# Recognition of an HTH iclR-type domain-containing protein by a nanobody

The surface that the nanobody covered on its target, an HTH iclR-type domain-containing protein, combined a charged stretch of helix with strands and loops rich in aromatic and other nonpolar side chains. All structures and binding effects described here were predicted by computation, and none was measured.

Target sequence: MRKDKVQNLVKIVKCLKQSEEGWLWIREIARRTKLHHKTVSRLINTHLSMFVDIQKFEPFNVQMVRIKPGTDINGIFRFLSVMEKIGSEKK

Starting nanobody: QLQLVESGGGLVQAGGSMRLSCAASGSFRNYIAGWHRQAPGKQRELVAAIFYGNTQYDDSVKGRFTISRDNTKNTVYLQMNSLKVEDTAVYYCAILNQGDSGSTLYWGQGTQVTVSS

Predicted complex (target, then binder):
């Protein structure tokens, strides 16, 4: 995994970890991380889906995200560190 | 128990402006607020939503309507400009509160907006 992608994933995880609210709208995650909301959505769905709950909140038609209750947050960071290493070694 | 009270509806000429207000009896700390509308014979549709500093609008109102909130007054607003006859509907305030045991959806009673040509 490229270093810049790993850095963006770390920003997203830190944003979700630091949230007192539990659930955050994708656009709010994007605002807090200074990423485009389409980038946030893609990175969450492709690389973080096993660590988060994703739900569409009707009737507002907004996608909300939280870290699954009971998740080892340091485990997420270790996973991302390993994925960065694998991408570097393949190059 | 969160209660929502809408105000500001009424009759307005096409091209005119109107501001809707939705006052809540409790704090809006961590929830989505928004406005829906229902025209005669149609399903209720999302008009605008707000969560912290982020907003979303239906394409038919983008550039004409502005949703905002005042957290010190626990109030959500909808500023409607350049009104069209097609905007005629009952407008409902909605709040989705993220509580300890799950999400709770609250609706206001609705306020009629009538746009005459």
């Amino acid at each position: 995994m490229r270093k810049d992608k790993v850095q963006n994933l770390v920003k997203i995880v830190k944003c979700l970890k630091q949230s007192e609210e539990g659930w955050l709208w994708i656009r709010e995650i994007a605002r807090r991380t200074k990423l485009h909301h389409k980038t946030v959505s893609r990175l969450i769905n492709t690389h973080l889906s096993m660590f988060v709950d994703i739900q569409k909140f009707e009737p507002f038609n907004v996608q909300m995200v939280r870290i699954k209750p009971g998740t080892d947050i340091n485990g997420i960071f270790r996973f991302l560190s390993v994925m960065e290493k694998i991408g570097s070694e393949k190059k | 128990q969160l209660q929502l009270v809408e105000s500001g509806g009424g009759l307005v000429q096409a091209g005119g402006s109107m501001r809707l207000s939705c006052a809540a009896s409790g704090s809006f700390r961590n929830y989505i607020a928004g406005w829906h509308r229902q025209a005669p014979g149609k399903q209720r549709e999302l008009v605008a939503a707000i969560f912290y500093g982020n907003t979303q609008y239906d394409d038919s109102v983008k550039g004409r309507f502005t949703i905002s909130r005042d957290n010190t007054k626990n109030t959500v607003y909808l500023q409607m400009n350049s009104l069209k006859v097609e905007d005629t509907a009952v407008y409902y305030c909605a709040i989705l509160n993220q509580g300890d045991s799950g999400s709770t959806l609250y609706w206001g009673q609705g306020t009629q907006v009538t746009v005459s040509s």

Residues are numbered sequentially along each chain, without an antibody numbering scheme. In the starting model, the binder's CDR2 lay against target Leu24, Trp25, Arg27 and Glu28, while CDR3 and several framework residues gathered around target Phe57, Pro59 and Phe60. Each candidate was made from, and compared with, the best design so far, called the baseline.

## 1. N54V

With N54V, the binder was predicted to bind the target far more tightly. In CDR2, Asn54 had rested against target Trp25 and Arg27 and hydrogen-bonded to Glu28. Valine gave up that bond but packed against these residues and target Arg31. New hydrogen bonds joined the backbone of binder Gly53 to target Glu28, and binder Asn30 to the backbone of target Trp23, suggesting that the loops had settled more favorably. This candidate became the baseline.

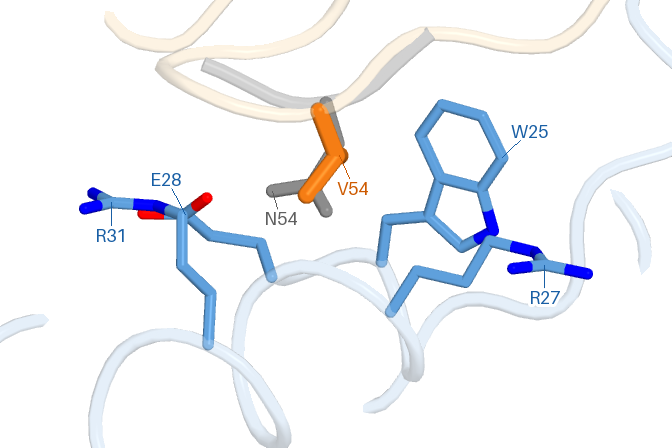
N54V is shown with the old side chain in gray, the new one in orange, and target Trp25, Arg27, Glu28 and Arg31 in blue. These views use one predicted model apiece and draw its polar contacts as dashes; the text follows the consensus of the predictions, so the two can differ.

## 2. R29Q and F51W

When R29Q and F51W were introduced into the baseline, predicted binding was greatly weakened. Arg29 in CDR1 had only grazed target Glu21, whereas Phe51 in CDR2 had nestled among target Leu24, Trp25, Glu28 and Met64. No reliable binding geometry emerged. The larger indole may have crowded that site, although the mutations were not tested separately.

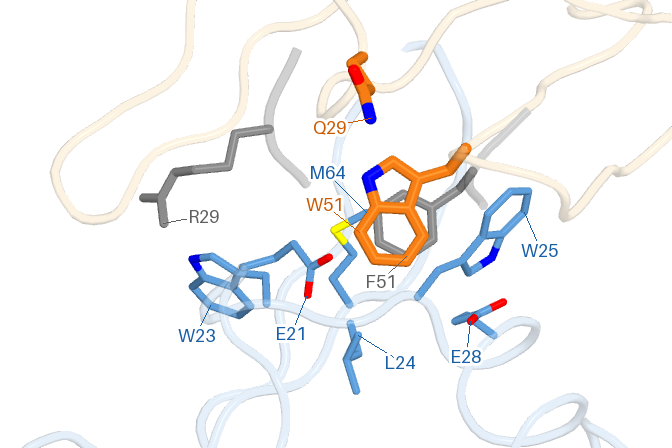
F51W and R29Q are shown with target Glu21, Leu24, Trp25, Glu28 and Met64.

## 3. G34F and F51A

For the G34F and F51A variant, the computed affinity declined steeply, and the complex could not be modelled with confidence. Gly34 in CDR1 had made only slight contact with target Phe60. A ring there may have lacked room, while alanine at binder position 51 removed the ring that had covered target Leu24, Trp25 and Met64. Either change could have accounted for the loss.

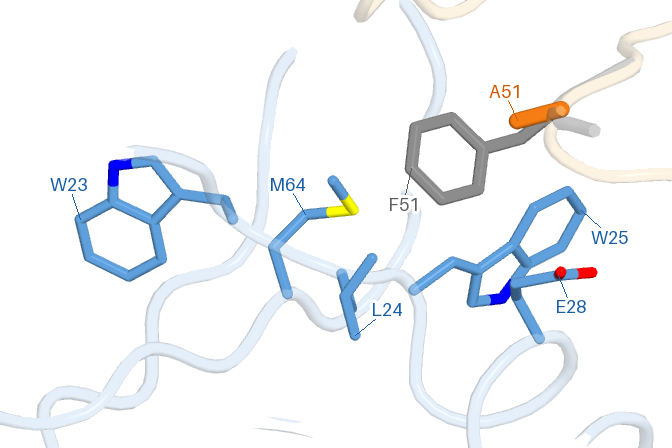
F51A is laid onto the earlier design's pose beside target Leu24, Trp25, Glu28 and Met64.

## 4. N30D and Y52R

Grafting N30D and Y52R onto the baseline greatly loosened its predicted grip on the target. Asn30 in CDR1 had hydrogen-bonded to the backbone of target Trp23, and Tyr52 in CDR2 had leaned on target Glu28. Aspartate lacks asparagine's donor group and might have been repelled by target Glu21, but without a dependable model the cause remained open.

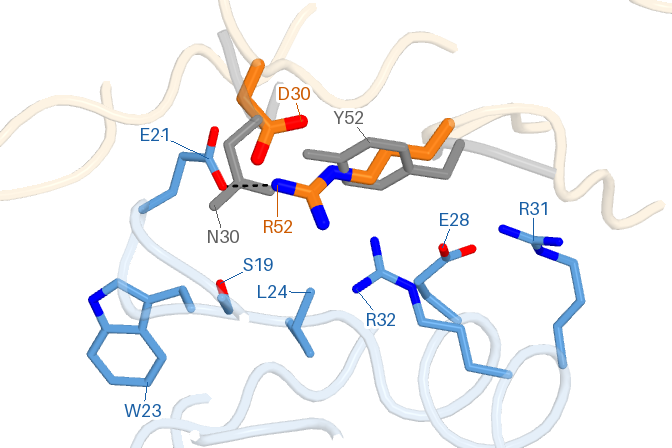
Y52R and N30D are shown with target Glu21, Trp23, Glu28, Arg31 and Arg32.

## 5. L105N

With L105N, the binder was expected to bind far less tightly. Leu105 in CDR3 had lain against target Pro59, and the variant found no convincing placement. A proline ring offers an amide no hydrogen-bonding partner, so replacing its nonpolar neighbor with a polar one was probably costly.

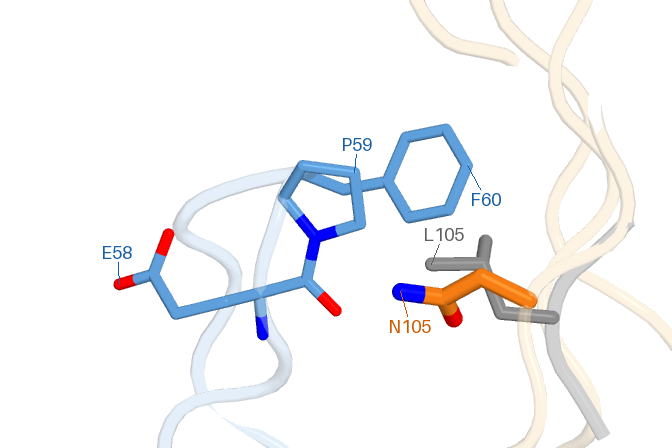
L105N is superimposed on the earlier design's pose near target Glu58, Pro59 and Phe60.

## 6. F51W and Y52R

When F51W and Y52R were introduced together, modelled binding was severely weakened. The original CDR2 rings had jointly covered target Glu28, with binder Phe51 also reaching target Leu24, Trp25 and Met64. The new contacts could not be established. Each mutation had already appeared in an unfavorable pair, and this combination did not distinguish their effects.

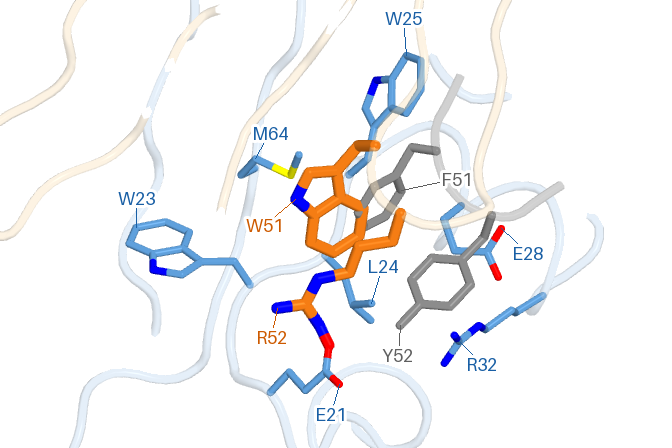
F51W and Y52R are shown with target Leu24, Trp25, Glu28, Arg32 and Met64.

## 7. G53R and Q98E

For the G53R and Q98E variant, predicted affinity fell sharply, leaving no trustworthy structure. The backbone of Gly53 in CDR2 had bonded to target Glu28, while Gln98 in CDR3 had packed against target Trp23 and bonded to its backbone. Arginine may have crowded the CDR2 turn, or glutamate may have placed a poorly accommodated charge beside the tryptophan.

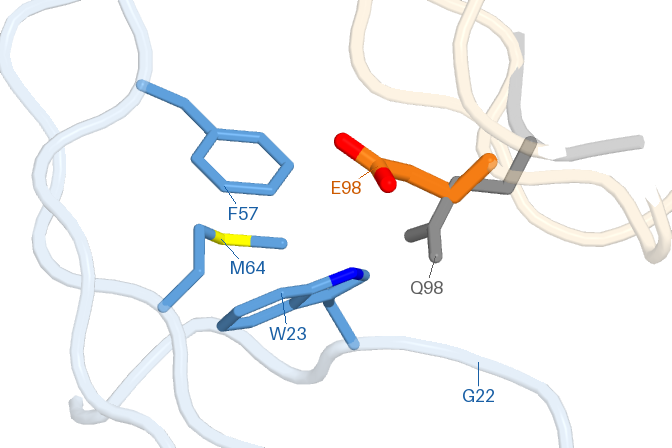
Q98E is laid onto the earlier design's pose with target Gly22, Trp23, Phe57 and Met64.

## 8. I32N and Y52E

Grafting I32N and Y52E onto the baseline made its computed hold much weaker and its position uncertain. Ile32 in CDR1 had touched target Phe57, Phe60 and Met64, a nonpolar cluster ill suited to asparagine. Glutamate at binder position 52 would also have faced the like charge of target Glu28. Both mismatches were plausible causes.

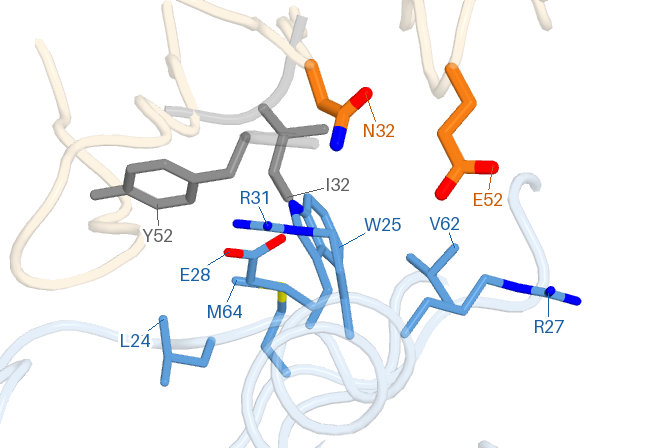
I32N and Y52E are shown with target Trp25, Glu28, Val62 and Met64.

## 9. Q98L and L105V

With Q98L and L105V, both in CDR3, the binder was predicted to bind more tightly. Leu98 surrendered glutamine's hydrogen bond to target Trp23 but packed against both Trp23 and Phe57. Binder Val105 preserved the nonpolar contact with target Pro59. Elsewhere, binder Ala49 met target Phe60, and target Phe57 exchanged its contact with binder Ile32 for one with binder Ser103. Better coverage of the aromatic patch may have explained the gain, which belonged to the pair. Both mutations entered the baseline.

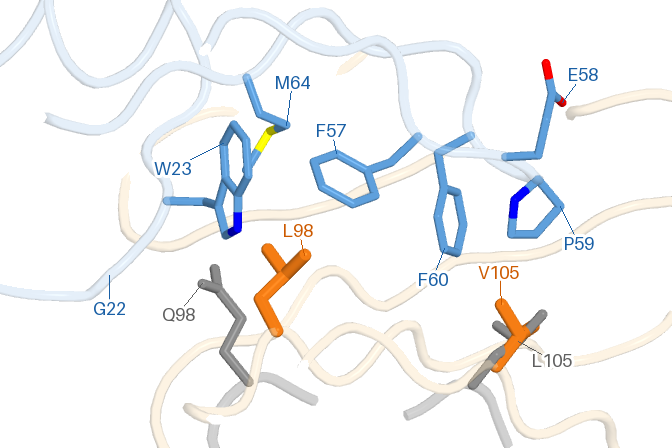
Q98L and L105V are shown with target Trp23, Phe57, Pro59 and Phe60.

## 10. F51M and G53A

When F51M and G53A were introduced into the new baseline, predicted binding was weakened. Binder Met51 still reached target Leu24, Trp25 and Met64, but no longer Glu28. Binder Ala53 touched target Arg31 and lacked glycine's backbone bond to Glu28. A new salt bridge between binder Arg29 and target Glu21 apparently did not offset these losses at the helix.

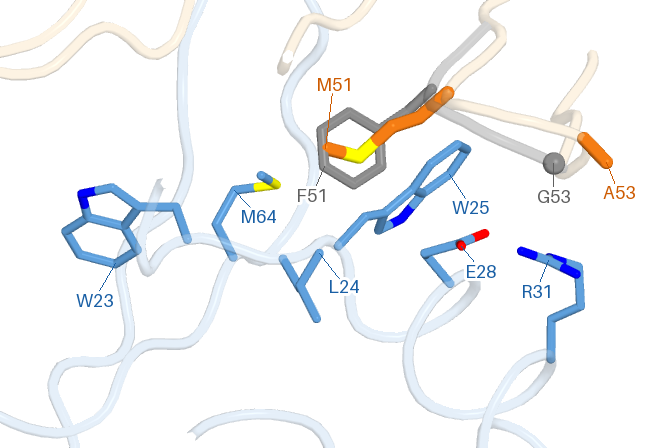
F51M and G53A are shown with target Leu24, Trp25, Glu28, Arg31 and Met64.

## 11. A33S

For the A33S variant, the computed affinity held roughly steady. This CDR1 position merely brushed target Phe60 with either side chain. Binder Leu98 gained contact with target Met64, while binder Asn30 lost its bond to the backbone of target Trp23. The mutation was not carried forward.

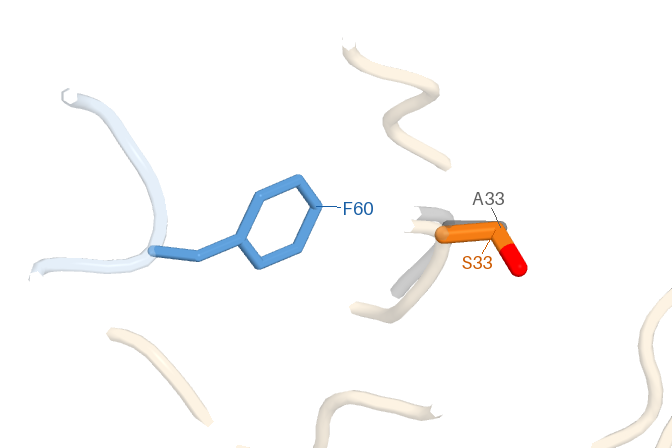
A33S is shown beside target Phe60.

## 12. N30S and A94L

Grafting N30S and A94L onto the baseline loosened its modelled grip. Binder Ser30 rested on target Glu21 instead of bonding to the Trp23 backbone. In CDR3, Leu94 extended alanine's contact with target Phe60 to Pro59, but binder His36 and Ala49 lost touch with Phe60. The larger side chain may have displaced useful packing, though the lost hydrogen bond could also have mattered.

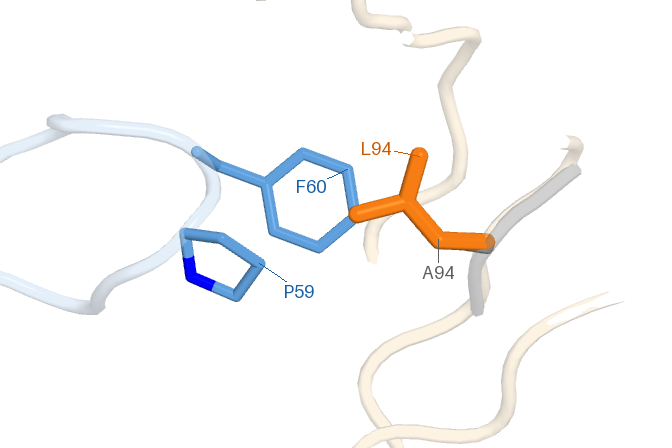
A94L is shown with target Pro59 and Phe60.

## 13. F51L and S103V

With F51L and S103V, the binder was predicted to bind much less tightly, and no credible arrangement of the complex was obtained. Leucine may have fitted target Leu24, Trp25 and Met64 less well than the flat ring of binder Phe51. Alternatively, valine may have been too bulky where Ser103 in CDR3 had met target Phe57.

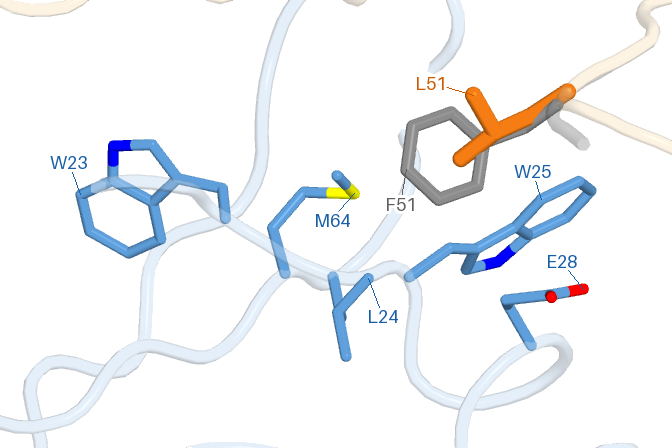
F51L is shown with target Trp23, Leu24, Trp25, Glu28 and Met64.

## 14. V54S and D100P

When V54S and D100P were introduced, predicted binding was improved. Binder Ser54 lost valine's contact with target Arg31 but stayed against Trp25, Arg27 and Glu28. It added hydrogen bonds to the target backbone at Arg27 and Glu28, and engaged Glu28 through both its hydroxyl and its own backbone. In CDR3, Asp100 had sat near the like charge of target Glu21, whereas proline only skimmed target Arg66. Added hydrogen bonding and relief of repulsion may both have contributed, and the pair joined the baseline.

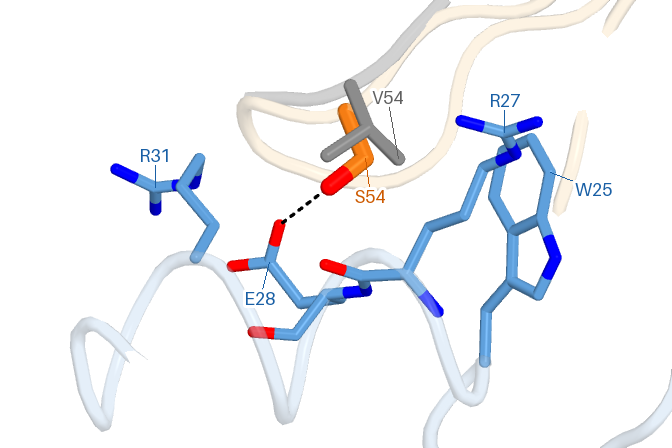
V54S is shown with target Trp25, Arg27, Glu28 and Arg31.

## 15. S54G

For the S54G variant, the expected affinity declined greatly. Glycine kept no persistent contact with the target, forfeiting serine's packing and hydrogen bonds. Binder Phe51 also lost contact with target Glu28, and binder Gln56 lost its bond to target Arg27. The serine side chain therefore seemed to help seat the surrounding CDR2 loop.

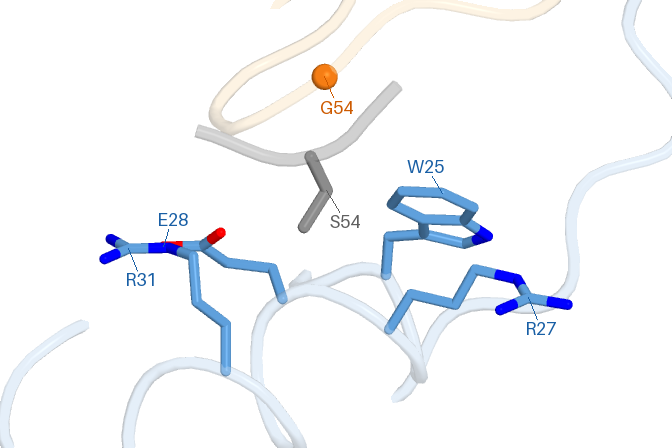
S54G is shown with target Trp25, Arg27, Glu28 and Arg31.

## 16. Y52R

Grafting Y52R alone onto the baseline left its predicted grip essentially unchanged. Like tyrosine, arginine lay against target Glu28, but proximity to target Arg32 may have cancelled any electrostatic benefit. This tolerance pointed toward N30D and F51W as the liabilities in candidates 4 and 6, although those had a different baseline. Tyrosine was retained.

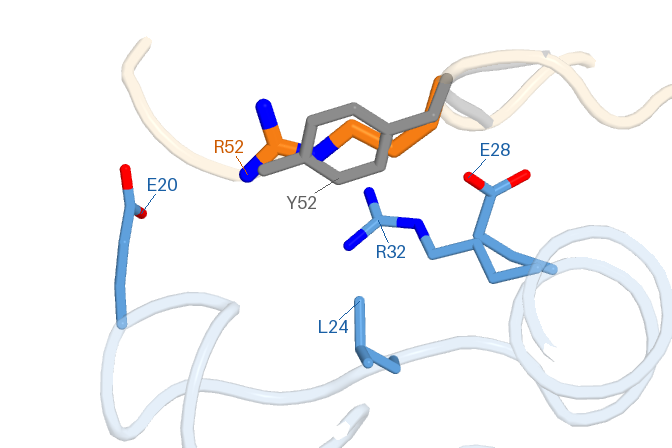
Y52R is shown with target Glu20, Leu24, Glu28 and Arg32.

## The preferred design and the target's requirements

Candidate 14 ranked best overall, with predicted binding far better than that of the start and a confidently modelled interface. It differed from the start by N54S, Q98L, D100P and L105V.

Final nanobody: QLQLVESGGGLVQAGGSMRLSCAASGSFRNYIAGWHRQAPGKQRELVAAIFYGSTQYDDSVKGRFTISRDNTKNTVYLQMNSLKVEDTAVYYCAILNLGPSGSTVYWGQGTQVTVSS

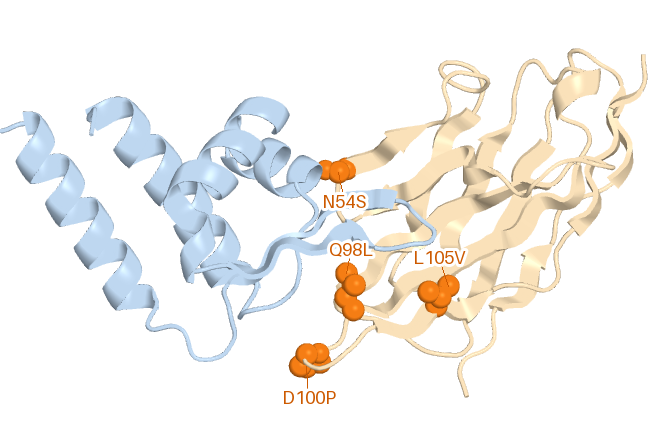
The final complex is shown with the target in pale blue, the binder in pale orange, and side chains that differ from the start as orange spheres.

At the target's helix and the adjoining loop, the predictions favored a closely fitted CDR2. Binder Phe51 covered target Leu24, Trp25 and Met64, while binder Gly53 and Ser54 bonded to target Glu28, and binder Gln56 to target Arg27. Position 54 was best served by a compact side chain, serine or valine, and position 52 accepted tyrosine or arginine.

Around target Trp23, Phe57, Pro59 and Phe60, the predictions favored largely nonpolar packing. Binder Ile32, Ala49, Ala94, Leu96, Leu98 and Val105 supplied it, supported by framework His36, Leu46 and Trp107.

The clearest changes to avoid were glycine at binder position 54 and asparagine at 54 or 105. Paired mutations argued more tentatively against replacing binder Phe51, enlarging Gly34, Gly53 or Ala94, making Ile32 polar, or placing acidic side chains at binder positions 30, 52 and 98.